The binder covered a mostly helical surface of the molecular chaperone Hsp90 from Lachnospiraceae, where a phenylalanine-rich hydrophobic patch lay beside a cluster of acidic side chains. Every structure and outcome described here was predicted by computation, not measured.

Target sequence: MTREALKQEVERFLEAYSLCPEGKAAAQAYLEAFGTEHEQEKAKALIQEIKEDIIGIDDLIAFAESEAGKAFFGEEGAKNTAAAAKEAKAKGEDTCICPACQSGKILLANEREIIG

Starting minibinder, 64 residues: SLKAVLKELRSPTMQRIFKKMFKQNRKPMREAIEKLIREAEQQGDILTPEEQEVLAMVKGYMAQ

Here is the predicted structure of the unmutated complex.
């Protein structure tokens, strides 16, 4: 992906409803530093934060089927989430289907280009 | 129930998954856990020392 396309993906990552405060701060810092001498530093920090946050598809299934997951999603919501995650896994997905993890996966796949 | 959640979280694997889910869903996860705590108090549930230790760990996530 081009550097400008990756910036747009960071903007999508920032807007994800499932993005944690640490992820939002890292994405904002990168966007603020874009085109400055600090860009590479913020890009490295953003990539490290994403690696700490990303959830695998099997972990999502395990959580959705857990008591904690049922409390979080509700029993029906947890059942629906587990079913959706299993369907995505059958199609070859290896990462949580939420917007933050999907966008984060794209950014990680382009780690070398972002960090420079 | 709170006790069922705390039992699950004795597993290091579930702790890792729970921490990641909590980090990404801080507010709604906090609300869900607080609801479980209120329900346990209303039912008069008594936590073992091990369960109290796991609950303290969960409360540490909520303070972040």
């Amino acid at each position: 992906m081009t550097r400008e396309a990756l910036k747009q993906e960071v903007e999508r990552f920032l807007e994800a409803y499932s993005l944690c405060p640490e992820g939002k701060a890292a994405a904002q810092a990168y966007l603020e530093a874009f085109g400055t001498e600090h860009e590479q530093e913020k890009a490295k920090a953003l990539i490290q934060e994403i690696k700490e946050d990303i959830i695998g598809i099997d972990d999502l299934i395990a959580f959705a089927e857990s008591e904690a997951g049922k409390a979080f999603f509700g029993e029906e919501g947890a059942k629906n989430t587990a079913a959706a995650a299993k369907e995505a896994k059958a199609k070859g997905e290896d990462t949580c289907i939420c917007p933050a993890c999907q966008s984060g996966k794209i950014l990680l796949a382009n780690e070398r280009e972002i960090i420079g | 129930s709170l006790k069922a959640v705390l039992k699950e979280l004795r597993s290091p694997t579930m702790q890792r998954i729970f921490k990641k889910m909590f980090k990404q869903n801080r507010k709604p996860m906090r609300e869900a856990i607080e609801k479980l705590i209120r329900e346990a108090e209303q039912q008069g549930d008594i936590l073992t020392p091990e369960e109290q230790e796991v609950l303290a760990m969960v409360k540490g996530y909520m303070a972040q």

Each trial altered the parent sequence, meaning the best design up to that point.

## Trial 1: helix 2

With methionine 21 changed to leucine and lysine 23 to glutamine, the modelled interface deteriorated. Lys23 had formed salt bridges with target Glu49, Glu52 and Asp53, whereas the neutral glutamine only grazed target residues 17 to 20. Leu21 kept target Phe63 but traded Ile55 for Phe73, and the binder shifted. Losing the charge was a plausible cause, though not an isolated one.

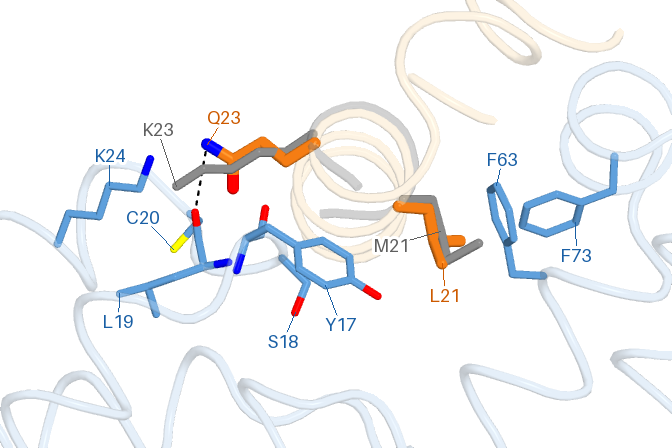
Methionine 21 to leucine and lysine 23 to glutamine near target Cys20, Phe63 and Phe73, with the old binder overlaid on the new pose (old side chains gray, new orange, target blue). Here and below, any dashes link polar atoms that lie close in one sampled model; a bond that most other predictions lack is treated as absent in the text.

## Trial 2: helix 2

Isoleucine 17 to valine, lysine 20 to leucine and lysine 23 to methionine made the modelled interface deteriorate. Position 20 lost its hydrogen bond to the target's Ile54 backbone, and position 23 exchanged its salt bridges for packing against Leu19. The binder moved again, suggesting that Lys23 helped fix its position.

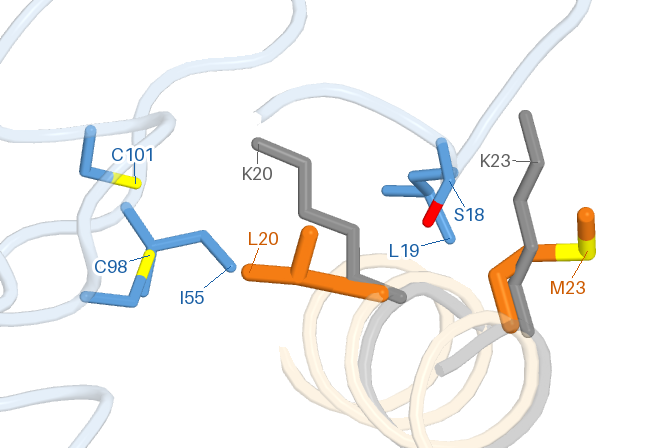
Lysine 20 to leucine and lysine 23 to methionine near target Leu19 and Ile55, with the old binder overlaid on the new pose.

## Trial 3: helix 1

The modelled interface deteriorated on changing glutamate 8 to methionine. Glu8 had hydrogen-bonded to the backbone of target Glu67 and Ala68, which methionine's side chain could hardly imitate. The variant could not be placed reliably on the target.

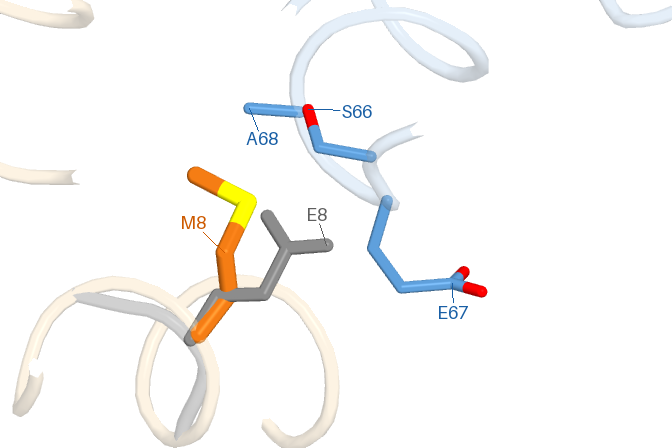
Glutamate 8 to methionine beside target Ser66, Glu67 and Ala68.

## Trial 4: helix 3 and a loop

Glutamine 42 to alanine with isoleucine 46 to valine left the modelled interface essentially unchanged. Neither position engaged the target consistently, before or after, and the pair was not kept.

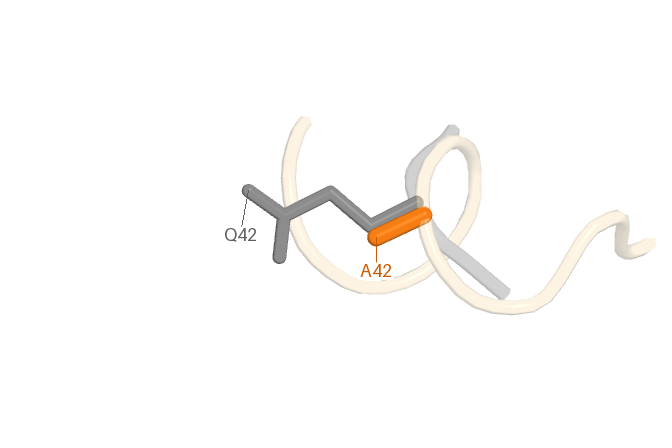
Glutamine 42 to alanine, with no target residue close enough to draw.

## Trial 5: helix 1

After alanine 4 to histidine, the modelled interface held about level. Both side chains rested against target Glu67, so the ring apparently added little. The starting design remained the parent sequence.

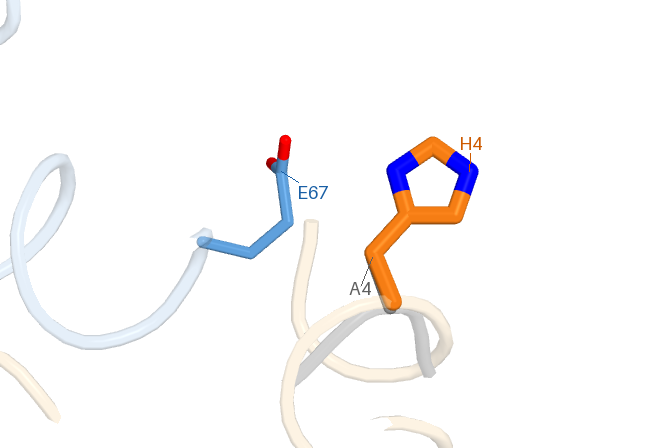
Alanine 4 to histidine beside target Glu67.

## Trial 6: helix 2

Glutamine 24 to arginine improved the modelled interface. Glutamine had hydrogen-bonded to the target's Asp53 backbone. Arginine instead bonded to both backbone and side chain of Ser18 and lay against Cys20, while still touching Ile55. Its reach and multiple hydrogen-bond donors probably suited this target loop. Arg24 entered the parent sequence.

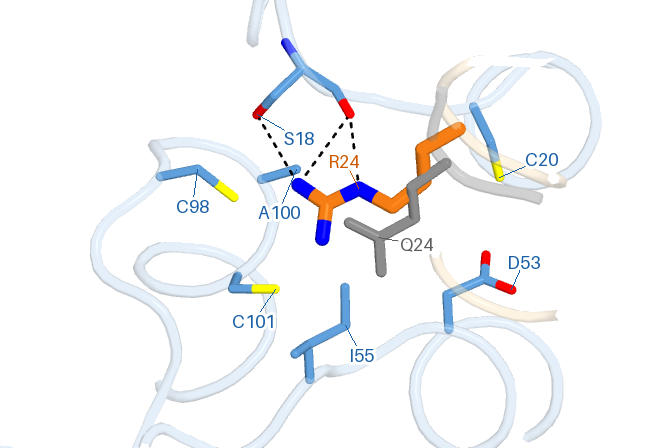
Glutamine 24 to arginine among target Ser18, Cys20, Asp53 and Ile55.

## Trial 7: helix 3

When alanine 32 went to tryptophan and lysine 35 to arginine, the modelled interface deteriorated. Ala32 had scarcely reached the target. The indole settled on target Ala68 and Ala71, but binder Ala4 and Val5 lost their contacts. Position 35 stayed off the interface.

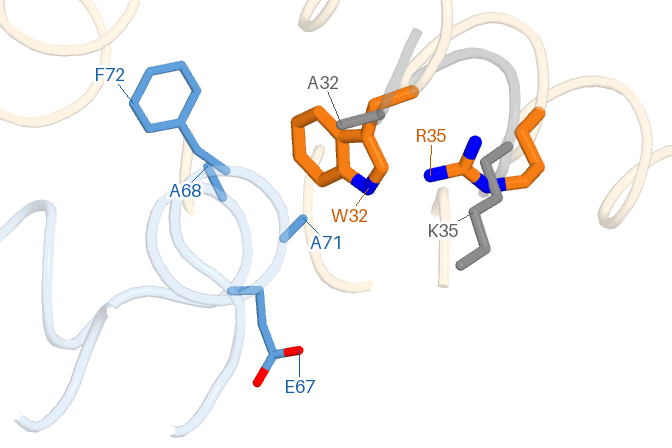
Alanine 32 to tryptophan and lysine 35 to arginine, with target Ala68 and Ala71.

## Trial 8: helices 1 and 3

Combining alanine 4 to histidine, alanine 32 to tryptophan and lysine 35 to arginine also made the modelled interface deteriorate. Trp32 covered the same alanines, while binder Val5 and Glu8 lost contacts with target Ala68, and His4 only brushed Glu67.

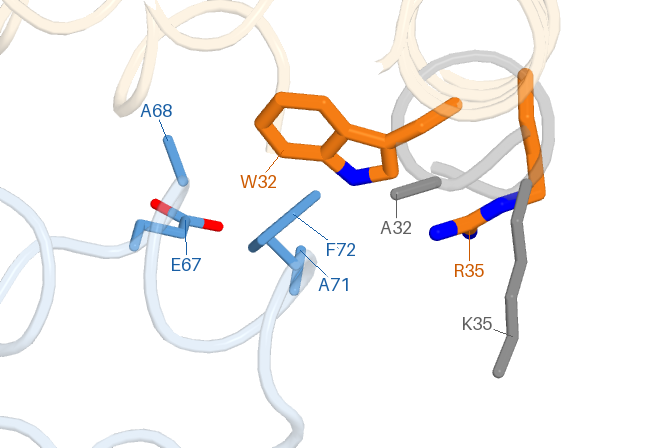
Alanine 32 to tryptophan and lysine 35 to arginine, with target Glu67, Ala68 and Ala71.

## Trial 9: helices 1 and 2

With glutamate 8 to serine, isoleucine 17 to valine and arginine 24 to methionine, the modelled interface deteriorated sharply. Val17 preserved the packing against target Asp59 and Phe63. The likelier costs were the hydrogen bonds lost from position 8 to target Glu67 and Ala68, and from position 24 to Ser18.

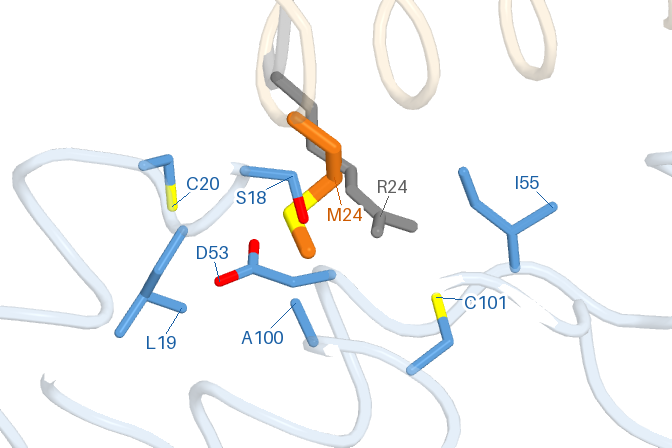
Arginine 24 to methionine near target Ser18, Cys20 and Asp53.

## Trial 10: helix 3

Alanine 32 to tryptophan, on its own, caused the modelled interface to deteriorate. The contacts changed as in trial 7, so Arg35 was not needed for that setback. The bulky ring seemed to compete with binder Val5 for the surface around target Ala68.

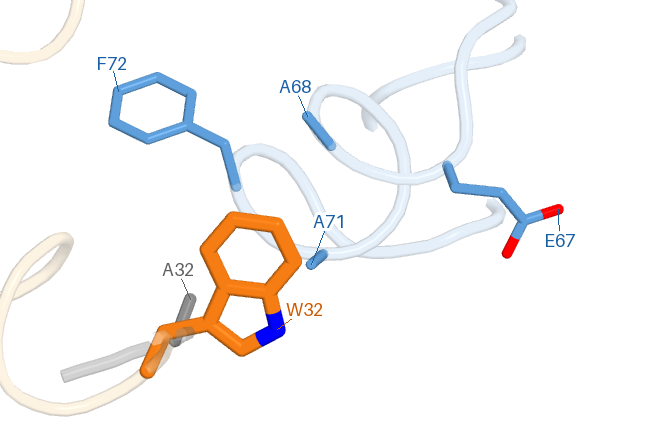
Alanine 32 to tryptophan near target Ala68, Ala71 and Phe72.

## Trial 11: helices 1 and 3

Pairing valine 5 to histidine with alanine 32 to tryptophan improved the modelled interface. Unlike valine, His5 only skimmed target Glu67 and Ala68, and Trp32 now covered both, along with Ala71. Compared with trial 10, histidine made the difference, perhaps by leaving room for the indole, although it was never tried alone. Both substitutions were carried forward.

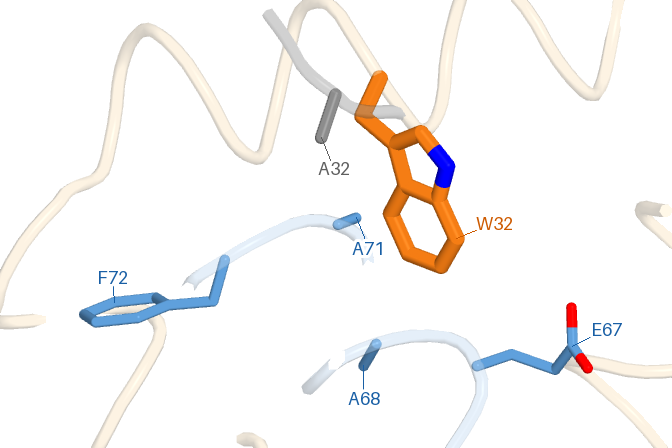
Alanine 32 to tryptophan near target Glu67, Ala68 and Ala71.

## Trial 12: helix 3

The modelled interface deteriorated after lysine 27 to glutamate. Neither residue had a persistent target contact, though binder Met21 lost target Ile55 and binder Met29 lost Phe72. Reversing a positive charge may have been unfavorable near an acidic surface, but no direct contact showed this.

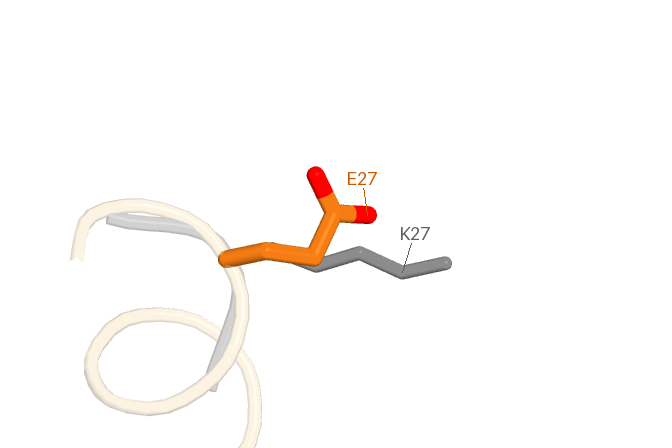
Lysine 27 to glutamate, with no target residue in drawing range.

## Trial 13: helices 1, 3 and 4

Alanine 4 to histidine, lysine 35 to arginine and methionine 57 to isoleucine together made the modelled interface deteriorate. His4 still touched target Glu67, and the other two remained outside the interface. Packing changed around binder Phe18 and Met21, for no evident reason.

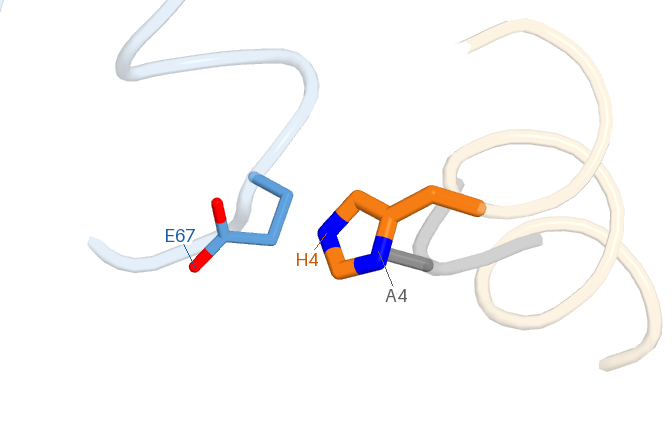
Alanine 4 to histidine next to target Glu67.

## Trial 14: helices 3 and 4

With glutamate 31 to glutamine and tyrosine 61 to leucine, the modelled interface improved, and both joined the parent sequence. Contacts offered no explanation, since neither position engaged the target steadily. Removing a negative charge would fit trial 12, but the two effects were not separated.

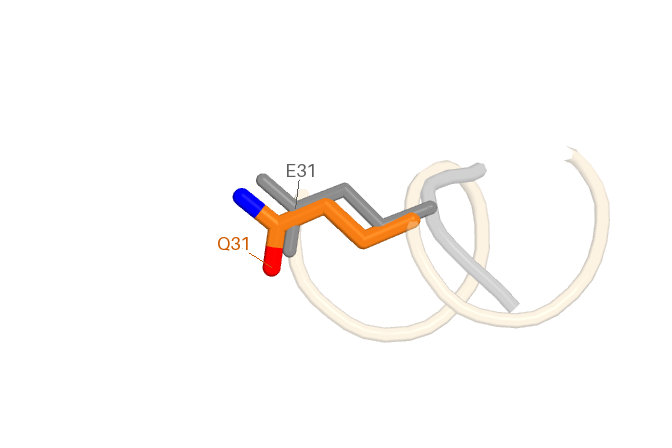
Glutamate 31 to glutamine, with no target residue near enough to show.

## Trial 15: helices 2 and 3

Changing arginine 24 to valine and methionine 29 to aspartate made the modelled interface deteriorate severely. By then both original residues leaned on target Phe72, and Met29 also touched Ala68. No dependable binding arrangement emerged, possibly because valine lacked reach and aspartate brought charge onto a hydrophobic patch.

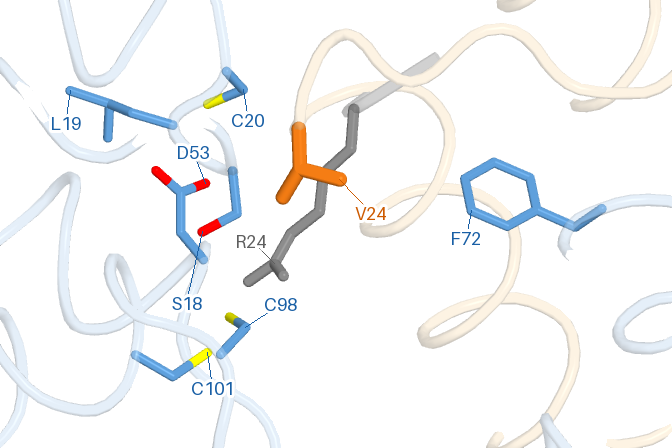
Arginine 24 to valine, with target Ser18, Cys20 and Phe72.

## Trial 16: helices 2, 3 and 4

Methionine 21 to phenylalanine, glutamate 34 to arginine and methionine 57 to isoleucine improved the modelled interface. Phe21 retained target Ile55, Phe63 and Phe72 and added Leu60, plausibly filling the patch more completely. Binder Arg24 also regained its bond to the target's Ser18 backbone. Arg34 and Ile57 made no lasting target contact but could have contributed, and all three were kept.

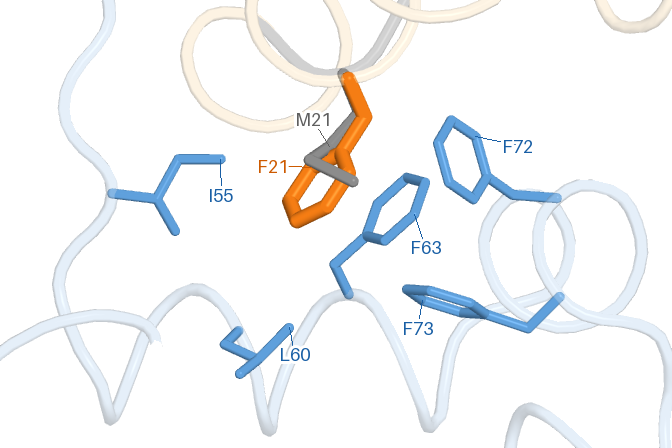
Methionine 21 to phenylalanine among target Ile55, Leu60, Phe63 and Phe72.

## Trial 17: helix 2

On returning phenylalanine 21 to methionine and arginine 24 to glutamine, the modelled interface deteriorated greatly. Position 21 lost target Ile55 and Leu60, and position 24 lost the bond to Ser18. The other accumulated substitutions evidently could not compensate for this pair.

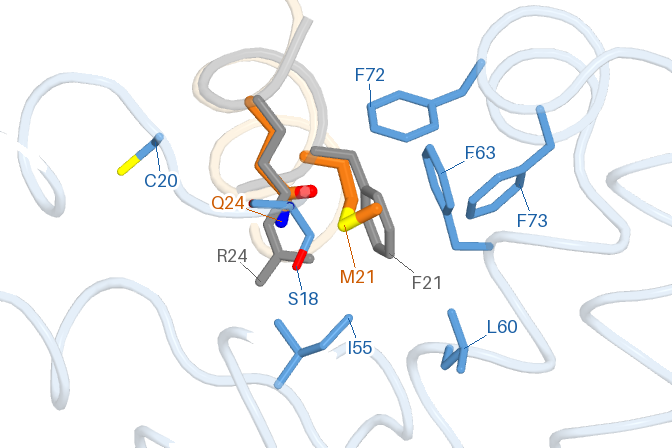
Phenylalanine 21 to methionine and arginine 24 to glutamine, with target Ser18, Ile55, Leu60 and Phe72.

## Trial 18: helix 2

Isoleucine 17 to asparagine with arginine 24 to tryptophan made the modelled interface deteriorate steeply. Asn17 gained a hydrogen bond to the target's Asp59 backbone but gave up Phe63. Trp24 met target Cys20 and Ala100 instead of Ser18 and Phe72. The new contacts were apparently poor replacements.

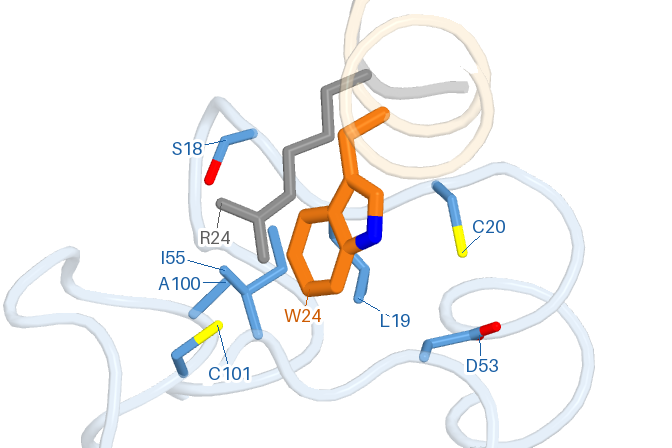
Arginine 24 to tryptophan near target Ser18, Cys20 and Ala100.

## What the predictions favored

The best design came from trial 16, with a modelled interface greatly improved over the start. It carried the new residues His5, Phe21, Arg24, Gln31, Trp32, Arg34, Ile57 and Leu61.

Final sequence: SLKAHLKELRSPTMQRIFKKFFKRNRKPMRQWIRKLIREAEQQGDILTPEEQEVLAIVKGLMAQ

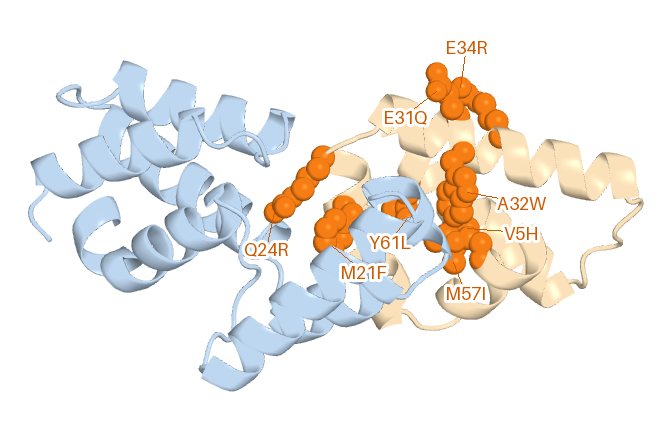
The final complex, with the target pale blue, the binder pale orange and the substituted side chains as orange spheres.

The predictions favored a hydrophobic center, with binder Ile17, Phe21 and Met29 covering the target patch formed by Ile55, Leu60, Phe63 and Phe72. Beside it they favored long, positively charged binder residues: Lys23 paired with target Glu49 and Asp53, Arg26 with Glu22, and Arg24 bonded to the Ser18 backbone. At the other edge, binder position 8 was best served by a glutamate bonded to the target's Glu67 backbone, and Trp32 helped only when histidine also replaced Val5.

The changes to avoid, on these predictions, were replacing Glu8, combining Trp32 with Val5 and making position 27 acidic. Designs that neutralized Lys23, replaced Arg24 or put polar side chains at 17 or 29 also fared poorly, although those substitutions always came with others.